Client: The target is the DUF4286 domain-containing protein from Opitutae.

Target sequence: MPAILYTVRATCKDIQQRGRFLSWLSPNHVAAVLRGGATAVRIVLPLPDDRSGPTPAVVETQYTFPSRKAFDTYLRDHAPALRADALQHFPPESGVTFARQVAEIATELP

Starting binder sequence: RRRRRSSSSPRALVIEFRADKESGEIVPRAYFENVDDLEPAFEDLEELRDALREDPDSPAARALLRALERLIEELRSR

Predicted complex (target, then binder):
Amino acid sequence: MPAILYTVRATCKDIQQRGRFLSWLSPNHVAAVLRGGATAVRIVLPLPDDRSGPTPAVVETQYTFPSRKAFDTYLRDHAPALRADALQHFPPESGVTFARQVAEIATELP
Amino acid sequence: RRRRRSSSSPRALVIEFRADKESGEIVPRAYFENVDDLEPAFEDLEELRDALREDPDSPAARALLRALERLIEELRSR
Repeated sequence: MPAILYTVRATCKDIQQRGRFLSWLSPNHVAAVLRGGATAVRIVLPLPDDRSGPTPAVVETQYTFPSRKAFDTYLRDHAPALRADALQHFPPESGVTFARQVAEIATELP
Repeated sequence: RRRRRSSSSPRALVIEFRADKESGEIVPRAYFENVDDLEPAFEDLEELRDALREDPDSPAARALLRALERLIEELRSR
């Protein structure tokens, strides 16, 4: 059964809002997703391509779920409340937008 | 100057959470990824540390603050 990588990318209007988002995200929200079935979480904060460029106001959070069933359970039982909480703290007018991606790690041994 | 910055992943600061198998506690780690010359954006690290210092309102937030402070110290003293 393949593991699931669930990625949530938050794009913030500026670096100060990224800081507020990160403070909300860690640790309470991350802990709730781990309790919901994720086995690992990576919060990825991109650096500028060159040191002279501005730091991207982006937070990409990568959740690993051990199976499709674990991820489906999370989506059914936990995600609605957690997404509602995120929107309550960071509605669209706050300058934080979200993009989500689901990937299956298809490792097959013959 | 360069053709590609990294193989397939961006240069990044990573904060990782895993449950410790022995204690069950959530343990944060902080590290850089795909940074060849170890020339991190100290300003960005310090901003994150300062934001957490303002209101570290949980045990895990305090643990993350300590991990960031340790990473900054290690990079300055290497």

Both the structures and the binding changes here are computed, taken from how a structure prediction model rates the interface, and nothing is measured in a lab. What happens with p.Leu13Tyr, p.Glu16Gln and p.Phe17Asp in the binder's first strand, plus p.Ala51Gly in its first helix?

Consultant: This variant comes out behind in the prediction, and the parent sequence stays. The binder shifts on the target. In the parent sequence, Phe17 packs on target Val30 and its backbone hydrogen-bonds with target Val41; Asp17 keeps neither. Tyr13 trades the backbone bond and packing at target Leu45 for packing on target Arg42 and Val44. Gln16 gains contacts with target Ser26, Pro27 and Val30, while position 51 matters little to the contacts. A charged Asp probably suits the greasy patch around Val30 poorly, but the four substitutions can't be separated.

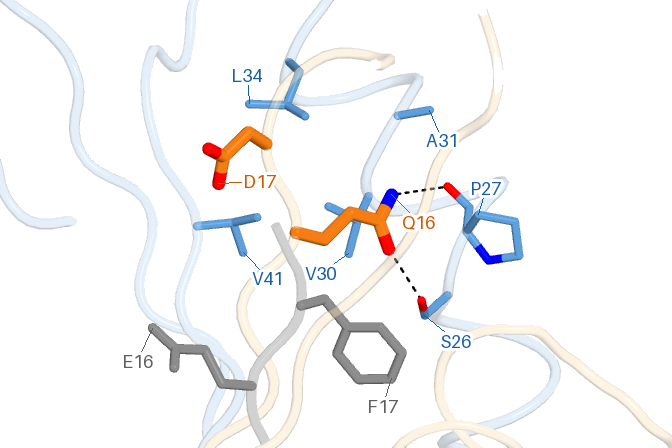
Binder p.Glu16Gln and p.Phe17Asp, old side chains gray and new ones orange, near target Ser26, Pro27, Val30, Ala31, Leu34 and Val41 in blue. These views use one predicted model apiece and draw its polar contacts as dashes; some don't hold up in repeat predictions, and the text doesn't count them.

Client: And p.Asp44Glu alone, in the first helix?

Consultant: Predicted affinity holds level, so the parent sequence is unchanged. Asp44 hydrogen-bonds to target Thr55; Glu44 instead forms a salt bridge with target Arg18 and packs on target Leu47. One polar contact seems to stand in for the other.

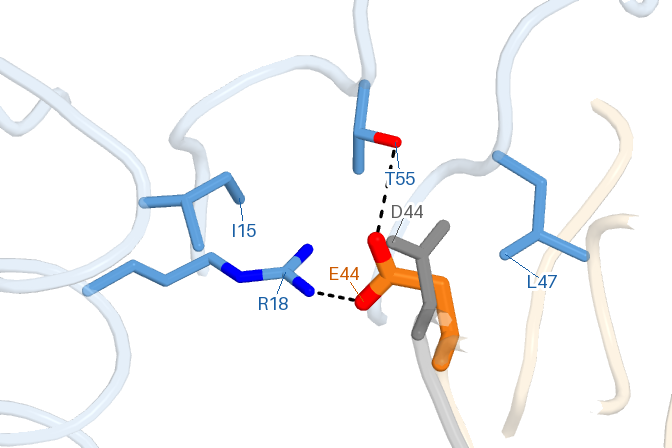
Binder p.Asp44Glu, with target Ile15, Arg18, Leu47 and Thr55.

Client: Next, p.Arg5Lys in the N-terminal loop, with p.Ala12Trp, p.Val14Glu and p.Arg18Ile in the first strand?

Consultant: The modelled interaction gets much weaker, and none of these is kept. The model finds no reliable placement for the variant, so its new contacts can't be read. In the parent sequence, Val14 packs on target Arg42 and Arg18 on target Ala40, Ala12 only grazes the target strand, and Arg5 has no steady contact. Bulky Trp12 may crowd a spot that holds a small Ala, though the set doesn't show which substitution does the harm.

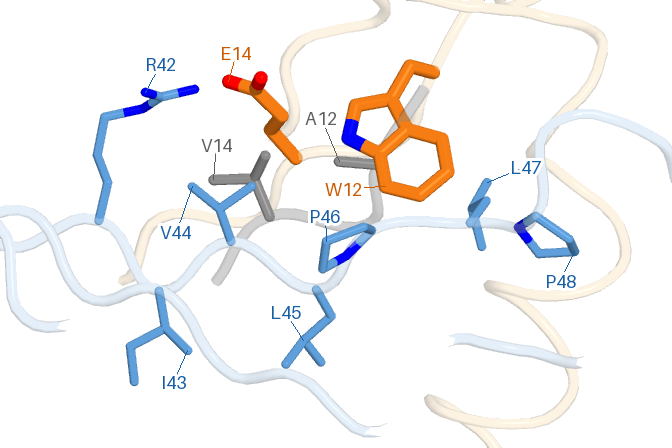
Binder p.Ala12Trp and p.Val14Glu, laid onto the earlier pose, with target Arg42 to Pro48.

Client: What about p.Phe17Leu in the first strand and p.Ile26Gln in the second?

Consultant: It falls behind in the prediction, and the parent sequence stands. Leu17 keeps the backbone bond to target Val41 and packs on both Val30 and Val41. Ile26 packs on target Ala31 and Leu34, whereas Gln26 keeps only Leu34. Binder Ala61 also loses its packing on target Pro27. A polar Gln is likely a poorer match for those apolar neighbors, but the pair is tested together.

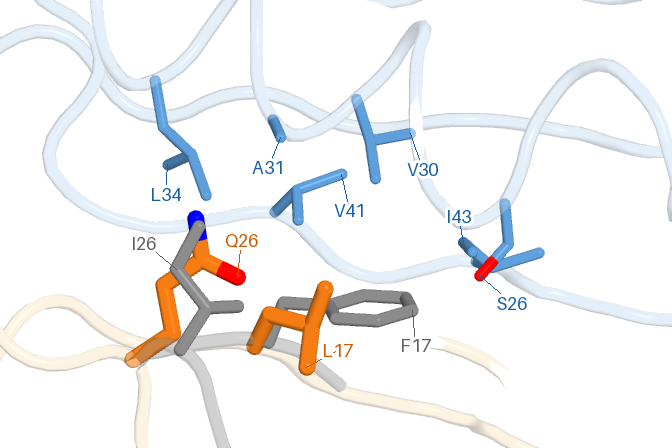
Binder p.Phe17Leu and p.Ile26Gln, with target Ser26, Val30, Ala31, Leu34, Val41 and Ile43.

Client: Then p.Leu13Met in the first strand with p.Asp44Thr in the first helix?

Consultant: Predicted affinity barely moves, and neither substitution is carried forward. Met13 reproduces everything Leu13 does at target Leu45, both the backbone bond and the packing. Thr44 gives up the hydrogen bond to target Thr55 and only brushes target Arg18 and Leu45. Met and Leu are both flexible and apolar, which probably makes them interchangeable here.

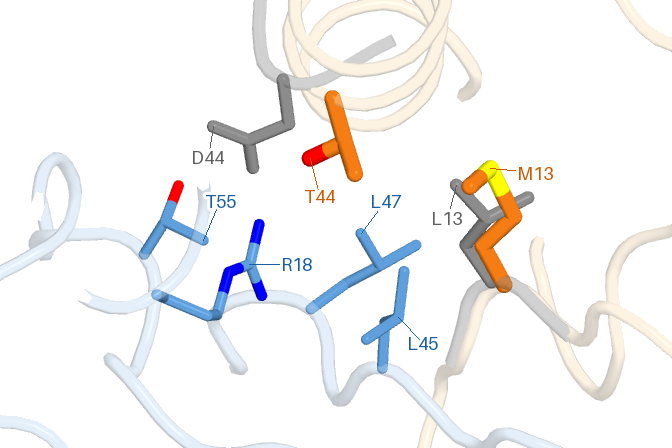
Binder p.Leu13Met and p.Asp44Thr, with target Arg18, Leu45, Leu47 and Thr55.

Client: How about p.Arg2Tyr in the N-terminal loop, p.Val14Tyr and p.Glu16Leu in the first strand, and p.Ala61Glu in the second helix?

Consultant: This one drops far behind in the prediction, leaving the parent sequence in place. Again the modelled pose is too uncertain to give new contacts. What is at stake is Val14 on target Arg42 and Ala61 on target Pro27; Glu16 touches the target only lightly and Arg2 not steadily at all. A charged Glu61 may sit badly against Pro27, but no single substitution can be blamed.

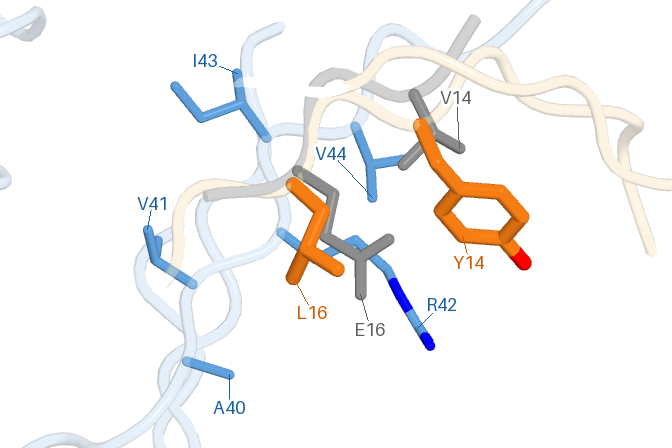
Binder p.Val14Tyr and p.Glu16Leu, with target Ala40 to Val44.

Client: And p.Arg5Lys in the loop, p.Phe17Met and p.Phe32Tyr in the two strands, and p.Glu39Arg in the first helix?

Consultant: The modelled interaction gets weaker, so the parent sequence remains. Met17 holds target Val30 and Val41, Tyr32 still packs on target Leu47 as Phe32 does, and position 5 stays out of contact. The clear loss is at position 39, where Glu39 has a salt bridge with target Arg51 and Arg39 has no steady contact. Like charges would be expected to repel there. Ile26 also loses its packing on target Leu34, so the cause remains shared.

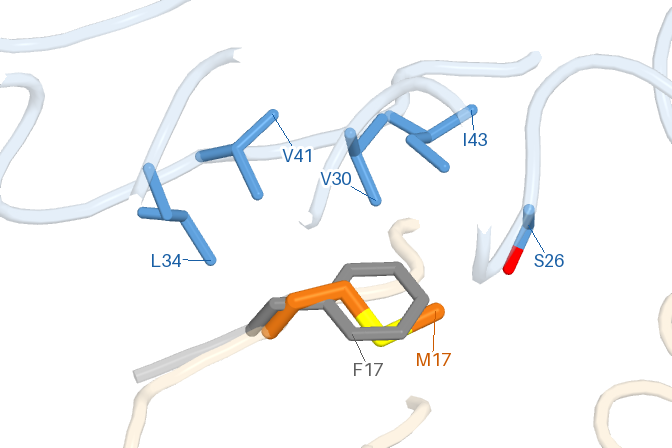
Binder p.Phe17Met, with target Ser26, Val30, Leu34, Val41 and Ile43.

Client: Next come p.Leu13Gln, p.Phe17His and p.Tyr31Phe in the strands, with p.Leu48Val in the first helix?

Consultant: Predicted affinity falls sharply, and nothing is kept. No dependable pose emerges, so only the old contacts can be described: Leu13 on target Leu45, Phe17 on Val30, Leu48 on Leu22, and Tyr31 lightly against Arg42. Putting polar side chains at both 13 and 17 plausibly strips apolar contact from the strand, though the other two substitutions are also in play.

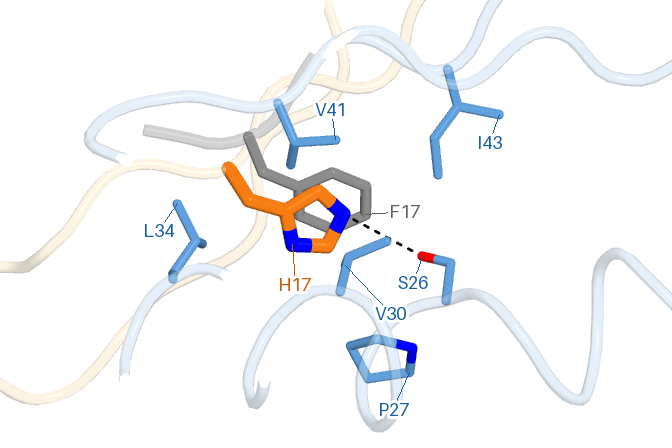
Binder p.Phe17His, with target Ser26, Pro27, Val30, Leu34, Val41 and Ile43.

Client: What does p.Glu33Gln do by itself in the second strand?

Consultant: It makes no real difference to the prediction, and the parent sequence keeps Glu33. Glu33 forms a salt bridge with target Arg42; the uncharged Gln33 only grazes it. Binder Val14 picks up packing on target Val44, which may offset the loss. This salt bridge looks dispensable.

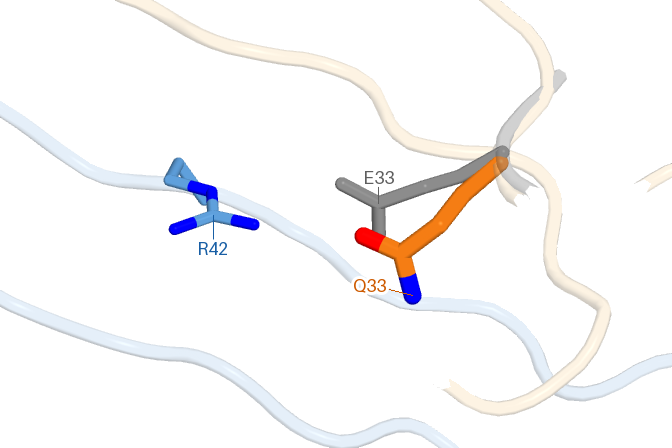
Binder p.Glu33Gln, with target Arg42.

Client: And p.Glu47Leu in the first helix with p.Ala61Ser in the second?

Consultant: The variant stays level with the parent sequence, which is retained. Leu47 now packs on target Ile15, where Glu47 only skims it, and Ser61 packs on target Pro27 just as Ala61 does. Ser is nearly as small as Ala, which probably explains why it fits. The extra apolar contact at 47 brings no visible gain.

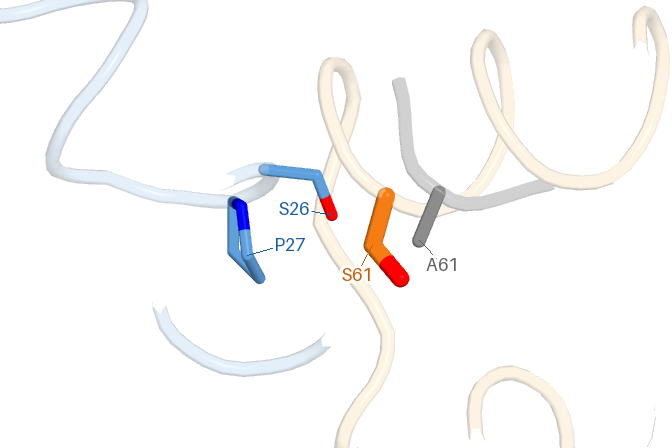
Binder p.Ala61Ser, with target Ser26 and Pro27.

Client: What about p.Ala12Arg in the first strand and p.Ala60Ile in the second helix?

Consultant: This variant comes out ahead in the prediction, so both substitutions enter the parent sequence. Arg12 packs on target Val44, where Ala12 makes only faint contacts, but it also lies near target Arg42, a like charge. Ile60 loses Ala60's packing on target Pro27 and merely skims Ser26. Arg12's longer side chain may help by covering more of the strand, yet the contacts are mixed and don't settle the matter.

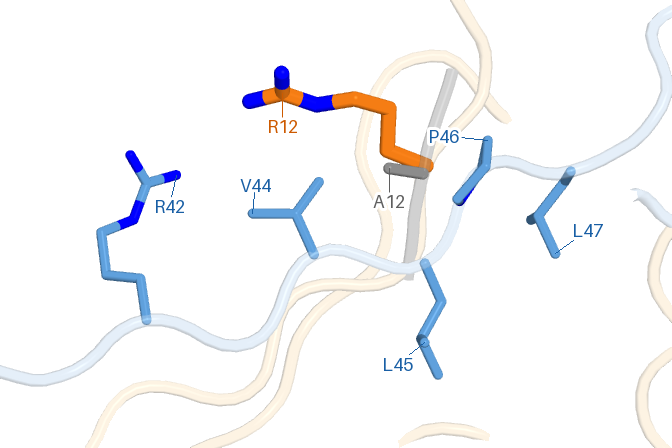
Binder p.Ala12Arg, with target Arg42, Val44, Leu45, Pro46 and Leu47.

Client: From there, p.Leu48Tyr alone in the first helix?

Consultant: The modelled interaction gets stronger, and Tyr48 joins the parent sequence. Leu48 lies only loosely against target Leu22 and Leu45. Tyr48 packs on Leu22 and its side chain hydrogen-bonds to target Ser26, to both its side chain and its backbone. Binder Ala19 also gains a backbone bond with target Thr39, and Leu64 packs on Pro27. An aromatic ring with a polar hydroxyl likely suits this mixed spot, and here the gain belongs to a single substitution.

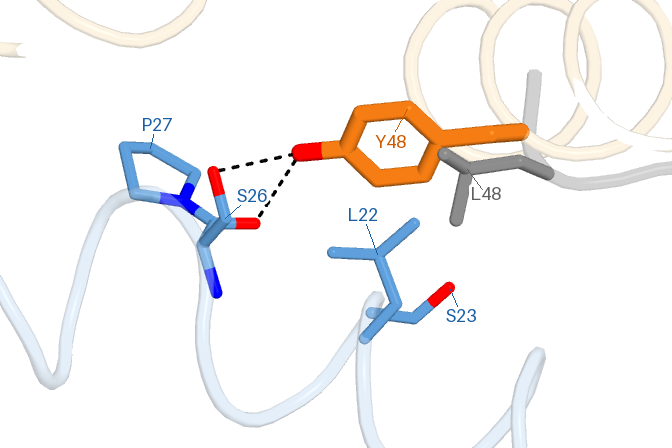
Binder p.Leu48Tyr, old binder laid onto the new pose, with target Leu22, Ser23, Ser26 and Pro27.

Client: Now p.Leu13Val and p.Ala19His, both in the first strand?

Consultant: Predicted affinity is essentially unchanged, and neither is carried on. Val13 keeps the backbone bond and packing at target Leu45 and adds Leu47. His19 swaps Ala19's backbone bond with target Thr39 for packing on Leu34 and a side-chain hydrogen bond to that residue's backbone. Val is still apolar, which probably keeps position 13 content.

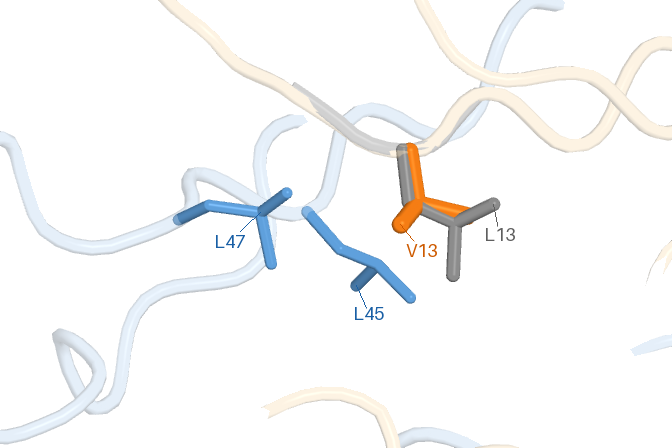
Binder p.Leu13Val, with target Leu45 and Leu47.

Client: And p.Arg12Tyr and p.Glu33Asp in the strands, with p.Tyr48Ser and p.Ile60Tyr in the helices?

Consultant: It lands far behind in the prediction, and the parent sequence holds. The pose shifts. Tyr12 packs on target Val44 and Pro46, and Tyr60 leaves Pro27 for Ala31, Leu34 and Arg35. Asp33 loses the salt bridge with Arg42, a loss that costs little when Gln33 is tried alone. Ser48 gives up the packing on Leu22 and both bonds to Ser26, keeping one to the backbone of Leu22. Losing the aromatic ring at 48 is a plausible contributor, not a proven one.

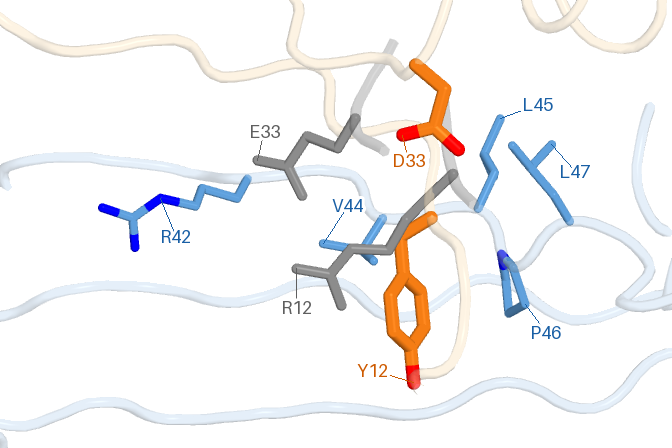
Binder p.Arg12Tyr and p.Glu33Asp, with target Arg42, Val44, Leu45, Pro46 and Leu47.

Client: How do p.Phe17Met and p.Ala19Leu in the first strand fare with p.Glu47Ala and p.Ala61Gln in the helices?

Consultant: Predicted affinity rises, and all four become part of the parent sequence. Met17 keeps Phe17's contacts with target Pro27 and Val30 and its backbone bond to Val41, then adds packing on Val41. Leu19 retains the backbone bond with Thr39. Position 47 has no steady contact either way, and 61 stays lightly against Pro27. Met's flexible, apolar chain may fit well here, but Phe17Met also appears in a weaker set, so the credit is shared.

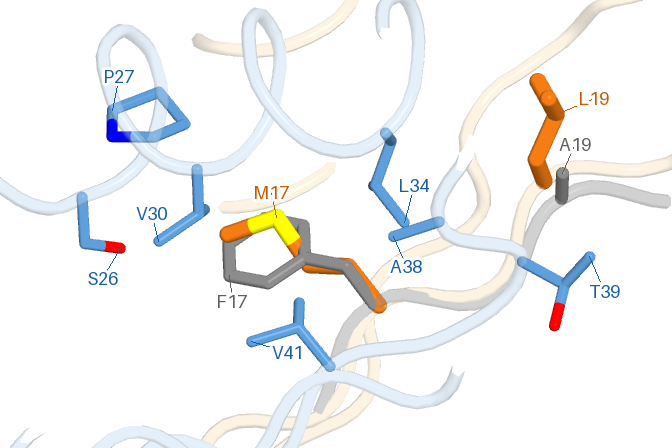
Binder p.Phe17Met and p.Ala19Leu, with target Ser26, Pro27, Val30, Leu34, Ala38, Thr39 and Val41.

Client: Then p.Arg5Lys and p.Glu22Ala in the loops, p.Met17Leu in the first strand and p.Tyr48Trp in the first helix?

Consultant: The modelled interaction weakens greatly, so the parent sequence is kept. Leu17 holds target Val41 but loses Pro27 and Val30, and binder Ile26 lets go of Ala31 and Leu34. Trp48 keeps Leu22 and a bond to Ser26's side chain, adds Ile43 and Leu45, and loses the bond to Ser26's backbone. Positions 5 and 22 touch nothing steadily. Larger Trp may disturb the neighboring packing, although Leu17 could equally be involved.

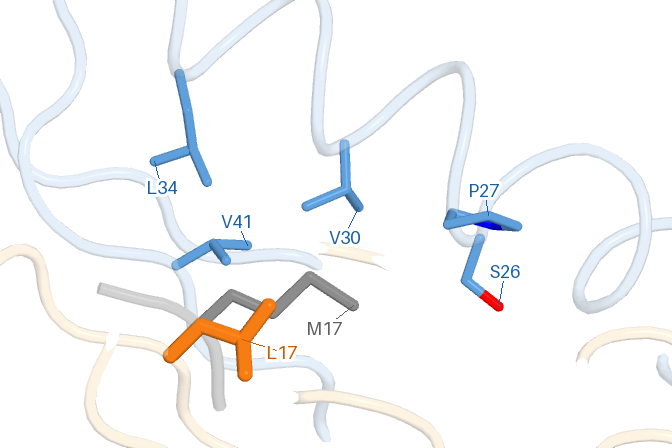
Binder p.Met17Leu, with target Ser26, Pro27, Val30, Leu34 and Val41.

Client: What about p.Arg5Lys and p.Arg11Pro in the N-terminal loop, with p.Ala41His and p.Leu52Val in the first helix?

Consultant: This set moves ahead in the prediction, and all four are carried forward. Pro11 keeps Arg11's backbone bond and packing at target Leu47 and adds Asp49, while giving up a side-chain bond to the backbone of Pro48. His41 packs on Leu47 as Ala41 does; Val52 loses Pro27, and Lys5 remains free. Asp44's salt bridge with target Arg18 and Tyr48's bond to the backbone of Ser26 also disappear. Rigid Pro11 may suit the loop, but the contacts don't fully explain the gain.

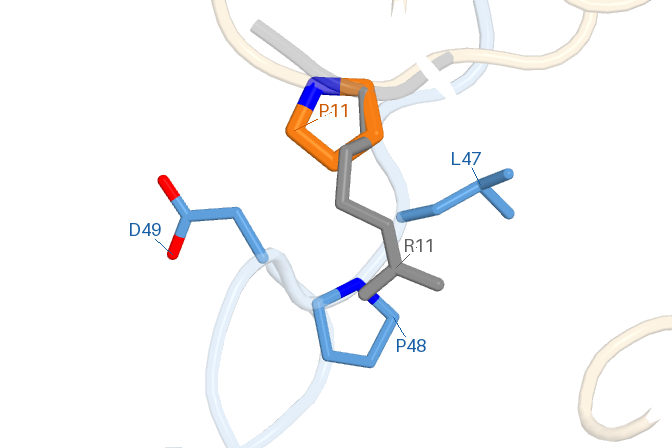
Binder p.Arg11Pro, with target Leu47, Pro48 and Asp49.

Client: And p.Arg12Gln alone, in the first strand?

Consultant: The prediction shows no meaningful change, so Arg12 stays. Gln12 packs on target Val44 just as Arg12 does, without a like charge near target Arg42. Removing that charge brings no clear benefit, which suggests that the packing matters more than the charge.

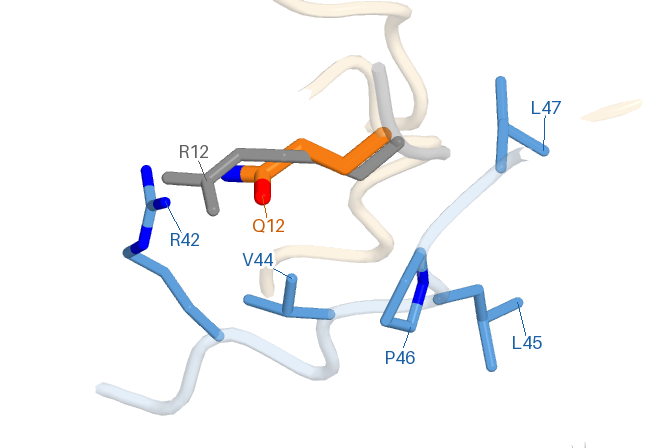
Binder p.Arg12Gln, with target Arg42, Val44, Leu45, Pro46 and Leu47.

Client: Which sequence is best overall, and what does this target want from a binder?

Consultant: The best is the parent sequence that includes Pro11, His41 and Val52, and its predicted affinity is far above the starting design's.

Final binder sequence: RRRRKSSSSPPRLVIEMRLDKESGEIVPRAYFENVDDLEPHFEDLEAYRDAVREDPDSPIQRALLRALERLIEELRSR

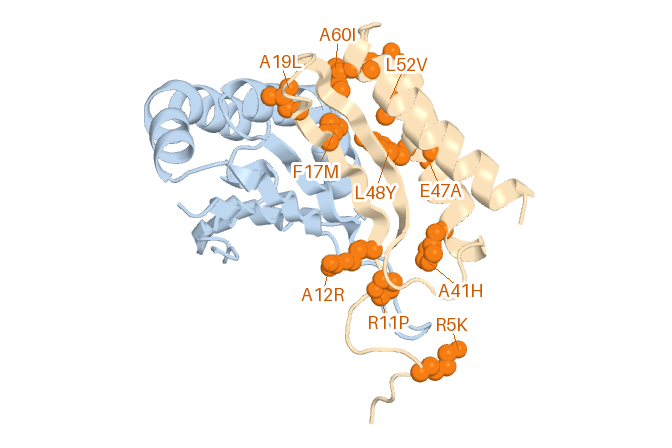
The whole final complex, target pale blue and binder pale orange, with side chains that differ from the start as orange spheres.

Consultant: The predictions favor a first strand whose backbone pairs with target residues 39 to 47, through binder positions 11, 13, 15, 17 and 19. Position 13 wants an apolar side chain: Leu, Met and Val do about equally well, while Tyr and Gln appear only in weaker sets. Position 17 favors a sizeable apolar residue, Phe or Met, against target Pro27, Val30 and Val41; Asp, His and Leu all occur in losing combinations. Ile26 serves the apolar patch at Ala31 and Leu34, and Phe32 covers Leu47.

Tyr48 is the clearest single lesson, pairing a ring on Leu22 with a hydrogen bond to Ser26. Near Pro27, Ile60 and Leu64 supply apolar packing, and position 61 tolerates Ala, Ser or Gln. At 12, Arg and Gln serve equally. The salt bridge from Glu33 is optional, as is the polar contact from Asp44.

What to avoid is less certain, because the losing substitutions mostly come in groups. Caution is sensible with polar or charged residues at 13, 17 and 26, with Glu or Tyr at 14, and with Trp or Ser at 48. Added contacts alone don't guarantee a better prediction.